Designing a minibinder against a Leptospira DUF3052 family protein

The most distinctive residue of this site on the Leptospira DUF3052 family protein is a helical arginine, which offers both a long flank for packing and a charged tip for hydrogen bonds. Nearby strands mix hydrophobic and charged side chains.

Target sequence: MSAGYSGKPLVEKLGIKERMFLHFINLPSKDFTKTWGTFPKEIQIVDKPKKDLDLIHFFTTSSEEYRKKLPKLMGLIKPSGMIWISWPKKTSKIPTDMNENLIRDFALELGLVDIKVCAVDEIWSGLKLVIRKENR

Starting binder: EEEEETEEEQYAAAELMYSKEGFDAFIAYINKIRGNRYSGYKFANSNKRWELFRKLRPVVIRFVRERLEREREEQ

Modelled complex:
């Protein structure tokens, strides 16, 4: 799927490293991450929201849900943590009011900053958000 | 191989997007090496800045690497 671009597994492109605490929101299917490559050692996938997460990956098609949840998620990651936002590509034909500019503008308002874009698969785009250094 | 941007470089590139001083410095840099093709006025809109940064990504990363190295040497 993403092998034609950089050749790296998605797990590496997403910045998943050993011993990280991960949380997924609205994962498209239970086995969705099976195509991402081998997860590093001692990864902990947290089923319920908790503080001091390394990485949250939030899938949504709704800007309302995005705006409602993102402030809370910002409070759950470590200062050095990251939030990946995923929304459907236009070519997927999945109805959505999400787009990259909307995601960026609201994230900036909260004191986050987008630093990387990545295709998750043929359907989902991803935008990596981190807390701006002055807000850590 | 054609190895990628570090997170530090990615963050520094993002800072160029959202800093007037940083973005103007980048525009001056690319105009110096590319013959004065770019005007800062055309990039007041963040969408235009993103289009430019996607198009010129290797140059953006080279610029931020040089700035980061210079900052290190000033220590």
């Amino acid at each position: 799927m993403s092998a034609g671009y950089s050749g790296k597994p998605l797990v590496e492109k997403l910045g998943i490293k050993e011993r990280m605490f991960l949380h997924f929101i609205n994962l498209p299917s239970k086995d969705f991450t099976k195509t991402w490559g081998t997860f590093p050692k001692e990864i902990q996938i947290v089923d319920k929201p908790k503080k001091d997460l390394d990485l949250i990956h939030f899938f949504t098609t709704s800007s309302e849900e995005y705006r409602k949840k993102l402030p809370k998620l910002m409070g759950l990651i470590k200062p050095s943590g990251m939030i990946w936002i995923s929304w459907p590509k236009k070519t997927s034909k999945i109805p959505t009011d999400m787009n990259e500019n909307l995601i960026r503008d609201f994230a900036l308002e909260l004191g986050l900053v987008d630093i990387k874009v990545c295709a998750v698969d043929e359907i989902w785009s991803g935008l990596k958000l981190v807390i701006r250094k002055e807000n850590r | 191989e054609e190895e990628e941007e570090t997170e530090e470089e990615q963050y520094a590139a993002a800072e160029l997007m959202y800093s007037k001083e940083g973005f103007d410095a980048f525009i001056a840099y690319i105009n110096k090496i590319r013959g004065n093709r770019y005007s800062g006025y055309k990039f007041a809109n963040s969408n235009k800045r993103w289009e430019l940064f996607r198009k010129l990504r290797p140059v953006v990363i080279r610029f931020v690497r040089e700035r980061l190295e210079r900052e290190r040497e000033e220590q």

All structures here are computed, and every verdict on binding comes from a prediction of the interface rather than a measurement.

At the start, the binder's first helix lays Glu7, Gln10 and Tyr11 against target Ile115, while its Tyr18 and third-helix Trp50 meet target Arg104 and Asp114. Each candidate is made from, and compared with, the best design so far, called the template.

1. P58K is predicted to be harmless but brings no real gain, so the template stays. Neither proline nor lysine at this third-helix position keeps steady contact with the target.

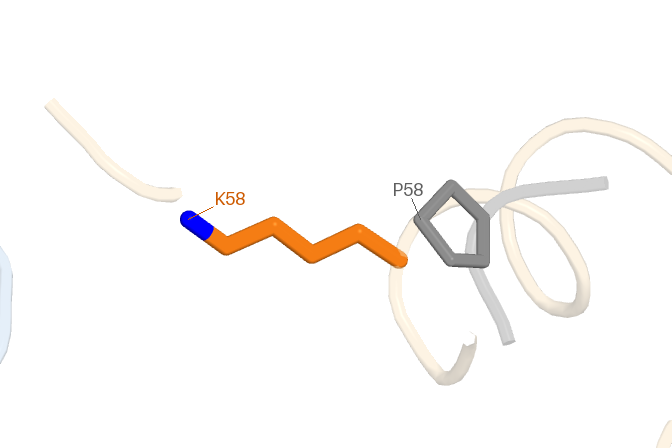
P58K is shown with the old side chain gray and the new one orange; target residues, blue in close-ups, are too distant to appear. These views use one predicted model apiece and draw its polar contacts as dashes; a bond that most other predictions lack is treated as absent in the text.

2. With Q10E/Y18H/W50M, predicted affinity increases greatly, and this becomes the template. Glu10 keeps glutamine's packing against target Ile115 and Lys116 and adds a salt bridge to that lysine. The smaller His18 still rests on target Arg104, Leu108 and Val113, retaining the hydrogen bond to Asp114 but not to Arg104. Met50 inherits tryptophan's contacts. The new charge pair plausibly helps, but the binder also shifts, and no single substitution can take the credit.

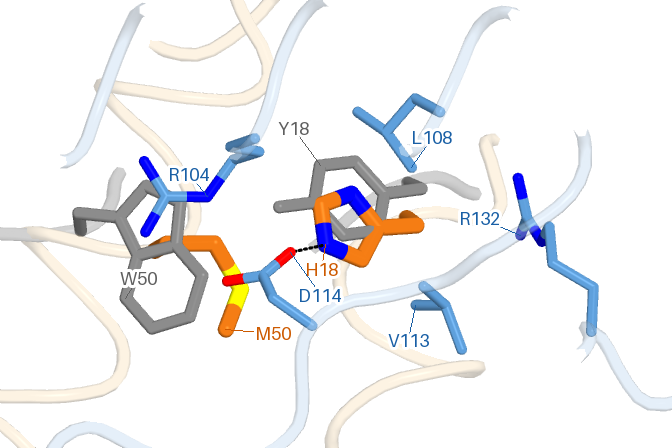
Y18H and W50M beside target Arg104, Leu108, Val113 and Asp114.

3. P58K, tried on the new template, is predicted to be helpful and is carried forward. Position 58 still has no lasting partner, and binder Asn47 loses a hydrogen bond to target Asp105, so the contacts do not explain the gain.

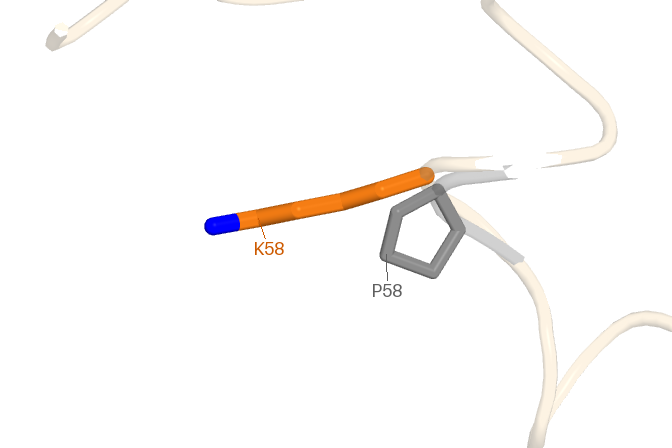
P58K, with no target residue near enough to draw.

4. Y11E/A14I is predicted to be very harmful. In the template, Tyr11 covers target Ile115, Lys128 and Val130, and Ala14 sits against Ile115. The candidate cannot be placed reliably, so lost aromatic packing and crowding by isoleucine are only possible causes.

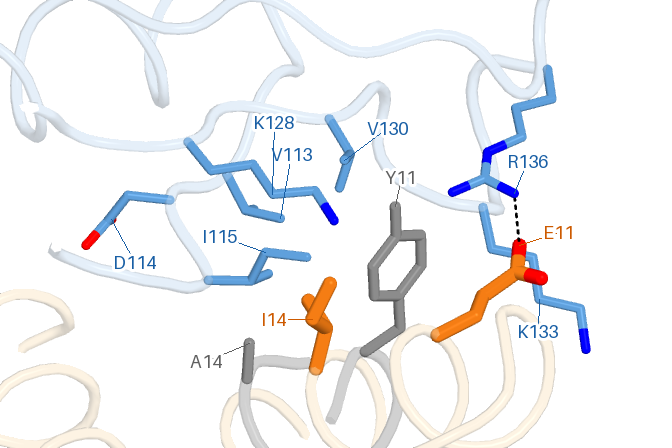
Y11E and A14I with target Ile115, Lys128 and Val130.

5. E15N sharply decreases predicted affinity. Asparagine keeps this first-helix position's hydrogen bond to the backbone of target Lys133 but gives up the salt bridge to Arg132, suggesting that the charge matters. Binder Tyr11 also moves off target Ile115 toward Lys133.

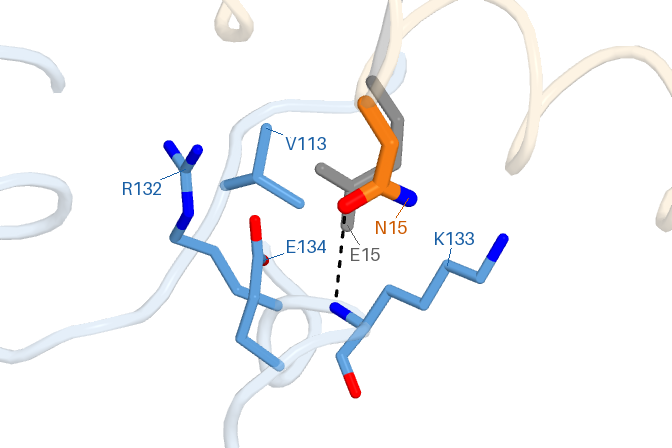
E15N near target Val113, Arg132 and Lys133.

6. For Y11E/N47H/M50W, predicted affinity decreases steeply. Glu11 still touches target Ile115 and pairs with Arg136, but lacks tyrosine's contacts with Lys128 and Val130. On the third helix, His47 hydrogen-bonds to target Asp105 instead of Arg104, while Trp50 keeps methionine's partners. The missing tyrosine ring is a reasonable suspect, though not an isolated one.

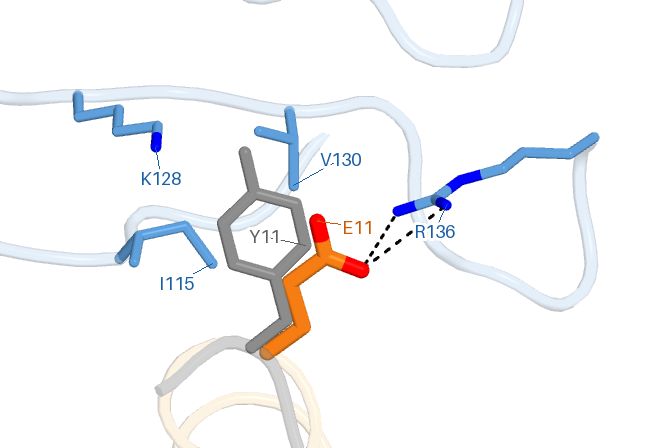
Y11E among target Ile115, Lys128, Val130 and Arg136.

7. A14W/E15Y/R54A is predicted to be strongly harmful, and no dependable bound arrangement emerges. It removes the side chains behind two salt bridges, binder Glu15 to target Arg132 and binder Arg54 to target Glu100. Tryptophan may also be too large for alanine's place against target Ile115.

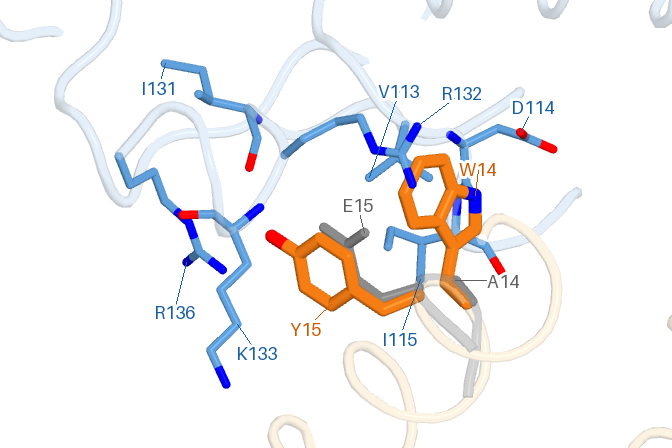
E15Y and A14W, overlaid on the template's pose, with target Val113, Ile115 and Arg132.

8. E15D brings a large decrease in predicted affinity. Aspartate preserves the salt bridge to target Arg132 but misses the Lys133 backbone, and binder His18 comes off target Arg104. Together with E15N, this suggests that the position needs glutamate's length as well as its charge.

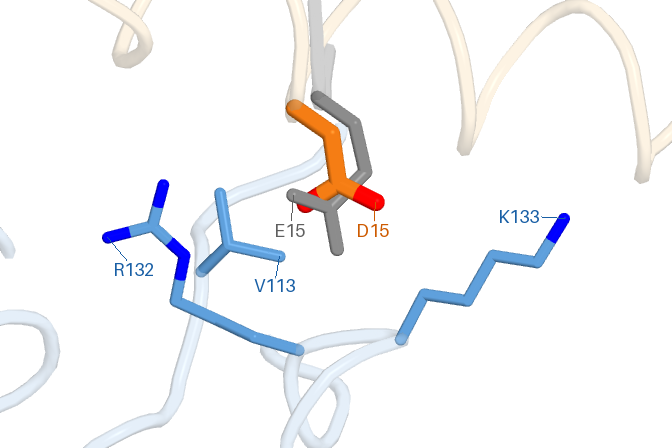
E15D beside target Val113, Arg132 and Lys133.

9. R57L is predicted to be very harmful. Arg57, on the third helix, only grazes target Ile115 and Lys116, and leucine makes no persistent contact. The cost may be indirect, since binder Tyr11 lets go of target Lys128 and binder Met50 leaves target Asp114.

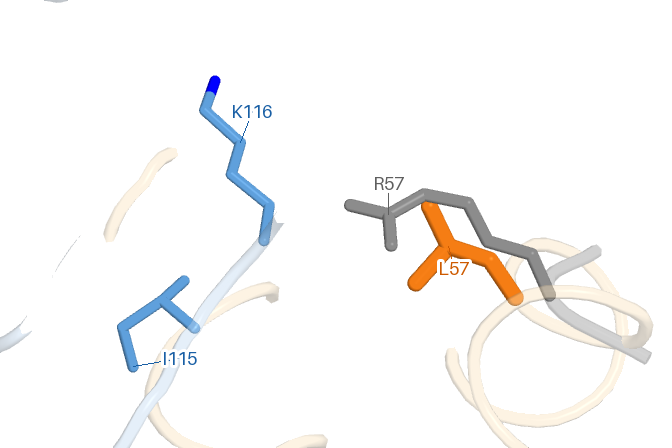
R57L with target Ile115 and Lys116.

10. With Y11R, predicted affinity decreases. Arginine keeps target Val130 but trades Ile115 and Lys128 for backbone hydrogen bonds to Ser80 and Gly81, close to the like charge of Arg136. Binder Glu10 also loses its salt bridge. The new bonds apparently do not repay these costs.

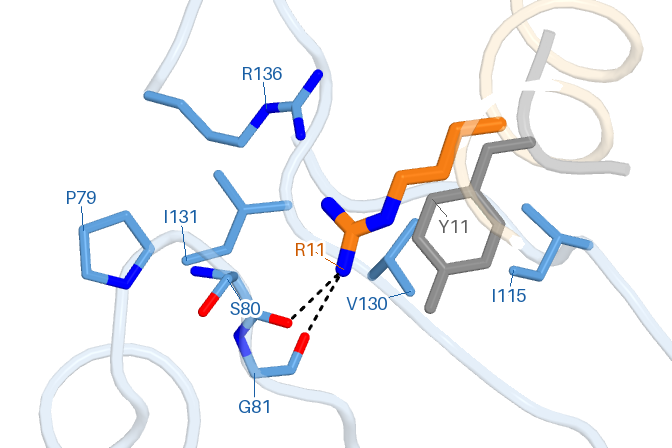
Y11R near target Ser80, Gly81, Val130 and Arg136.

11. E10I/E15I/M50I greatly decreases predicted affinity. The isoleucines lie against target Ile115, Val113 and Arg104 respectively, but the salt bridges to target Lys116 and Arg132 are gone. Hydrophobic contact seems a poor replacement for those charge pairs.

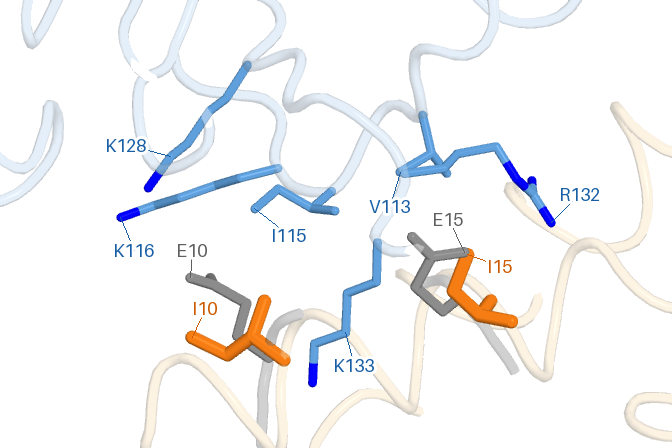
E15I and E10I with target Val113, Ile115, Lys116 and Arg132.

12. H18Y/S46P is predicted to be highly harmful. Tyr18 meets target Leu108 and Arg132, without histidine's hydrogen bond to Asp114. Pro46, like serine, only brushes target Leu108, and it could disturb the third helix. Tyrosine did bond to that aspartate in the starting design, so its fit probably depends on its surroundings.

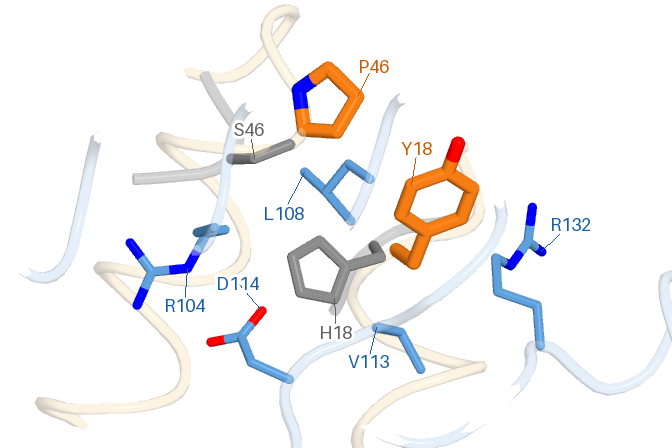
H18Y and S46P near target Arg104, Leu108, Asp114 and Arg132.

13. Y11R/H18Y decreases predicted affinity severely, leaving the binder's placement uncertain. Both replaced side chains supplied packing and a hydrogen bond along the first helix. Y11R alone costs less, which hints that H18Y adds to the damage.

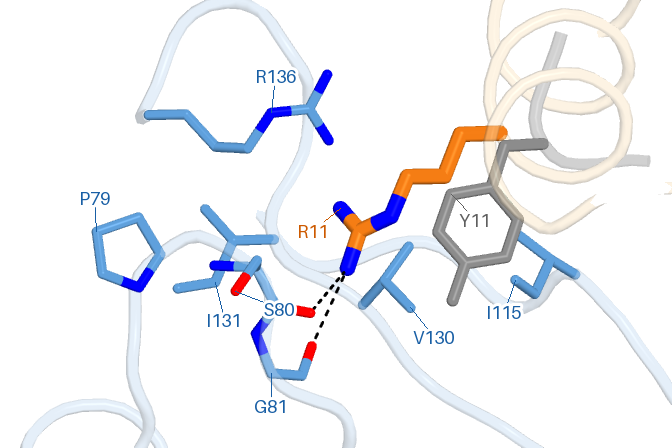
Y11R with target Ser80, Ile115, Val130 and Arg136.

14. S46D is predicted to be very harmful. Serine lightly touches target Arg104 and Leu108, whereas aspartate puts a negative charge beside target Asp105. Repulsion is the likely problem, and the neighboring binder Asn47 also loses its hydrogen bond to target Arg104.

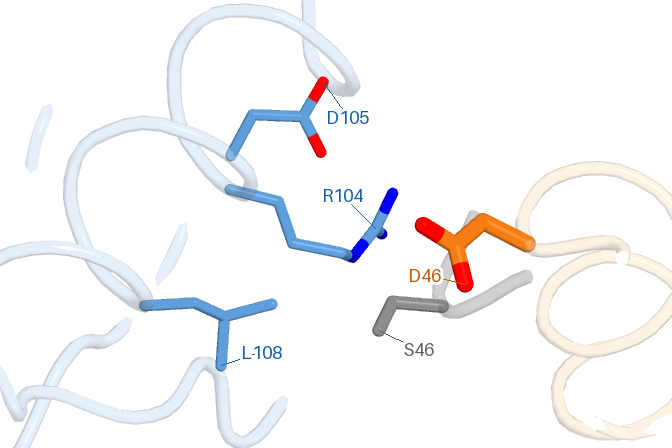
S46D beside target Arg104, Asp105 and Leu108.

15. Under Y11N/E15D, predicted affinity decreases sharply. Asn11 merely skims target Ile115 and Val130, which tyrosine covered. Asp15 here keeps both of glutamate's polar contacts, yet binder His18 again leaves target Arg104, as with E15D alone. Either substitution could contribute.

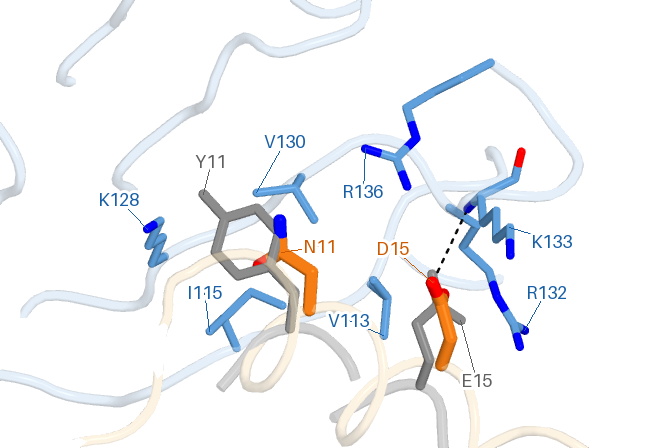
E15D and Y11N with target Ile115, Val130, Arg132 and Lys133.

16. H18Q/N47E/M50W is predicted to be strongly harmful. It replaces three side chains that surround target Arg104 in the template. Glu47 might be repelled by target Asp105, but without a trustworthy model of the complex the cause stays open.

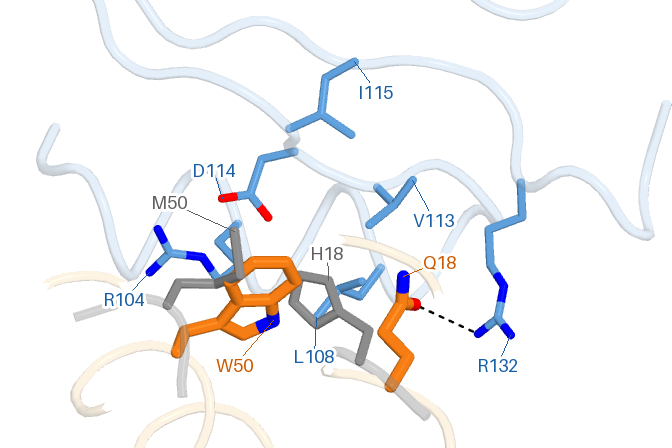
H18Q and M50W around target Arg104, Leu108 and Asp114.

17. E10I causes a large decrease in predicted affinity, with no convincing docked position. Isoleucine cannot reproduce glutamate's salt bridge to target Lys116, and its branched shape suits a helix less well. This single substitution supports a real role for binder Glu10.

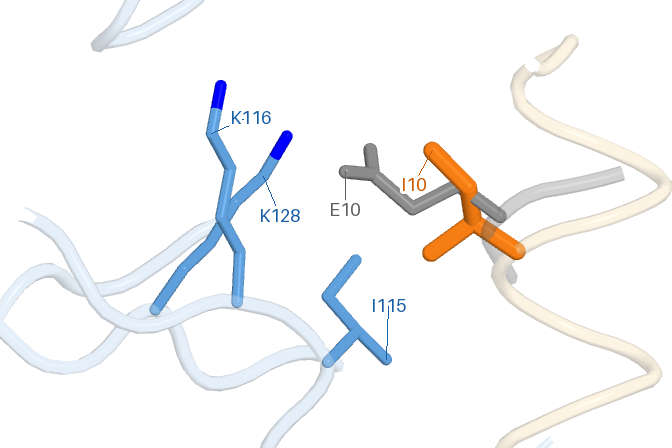
E10I near target Ile115, Lys116 and Lys128.

18. E15G/H18N is predicted to be very harmful, and the binding geometry is unresolved. Glycine removes the partner of target Arg132 and may loosen the first helix. Asparagine offers less surface than histidine for target Arg104, Leu108 and Val113.

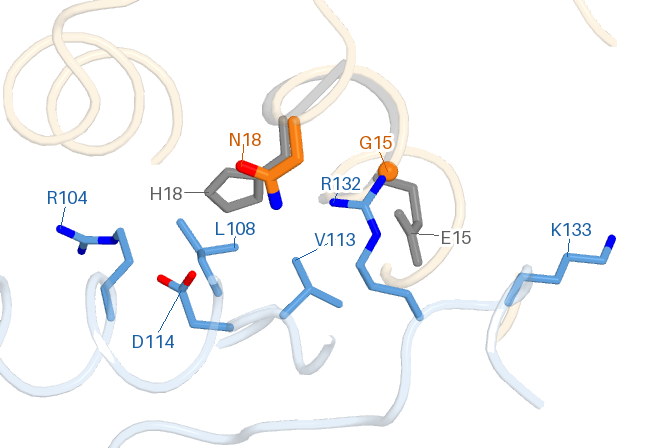
H18N and E15G with target Arg104, Val113, Asp114 and Arg132.

19. With S46V/N47H, predicted affinity increases, and both substitutions enter the template. Val46 settles against target Arg104 and Leu108, which serine hardly reached. His47 hydrogen-bonds to target Asn101, Arg104 and Asp105, where asparagine bonded only to Arg104. Both changes look useful, but neither is tested alone, and N47H also appears in the much poorer candidate 6.

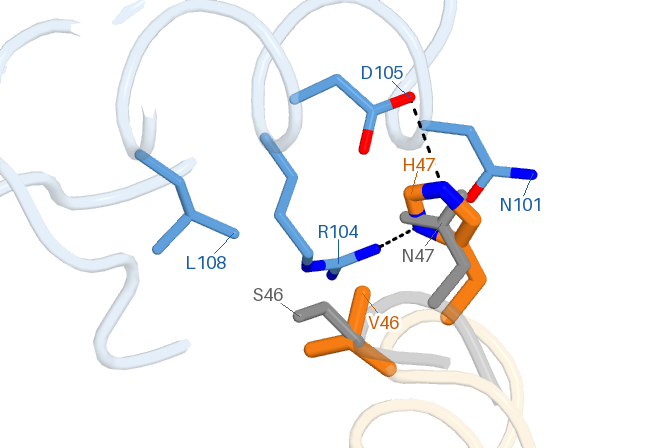
N47H and S46V beside target Asn101, Arg104, Asp105 and Leu108.

Candidate 19 is the best design overall. It carries Q10E/Y18H/S46V/N47H/W50M/P58K, and its predicted affinity is far above that of the start, with a confidently modelled interface.

Final binder: EEEEETEEEEYAAAELMHSKEGFDAFIAYINKIRGNRYSGYKFANVHKRMELFRKLRKVVIRFVRERLEREREEQ

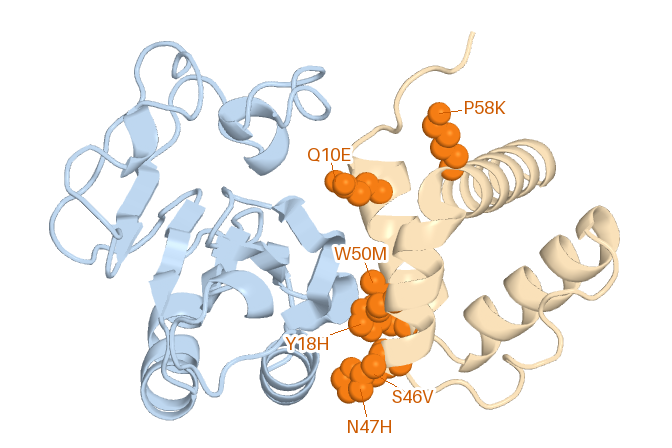
The whole final complex, with the target pale blue, the binder pale orange and side chains that differ from the start as orange spheres.

Along the target's strands, the predictions favor an aromatic ring flanked by acids. Binder Tyr11 covers target Ile115, Lys128 and Val130, with a small Ala14 nearby, while glutamates at binder positions 10 and 15 pair with target Lys116 and Arg132. Around target Arg104, they favor medium-sized side chains: hydrogen-bonding histidines at binder positions 18 and 47, and nonpolar Val46 and Met50, although these all arrive in combinations. Further along the third helix, the favored binder keeps Arg54 opposite target Glu100, plus its own Arg57 and Lys58, whose value direct contacts do not explain.

The predictions argue against replacing binder Tyr11 with a charged or small polar residue, making either glutamate hydrophobic, shortening or neutralizing binder Glu15, and placing an acid at binder position 46 beside target Asp105.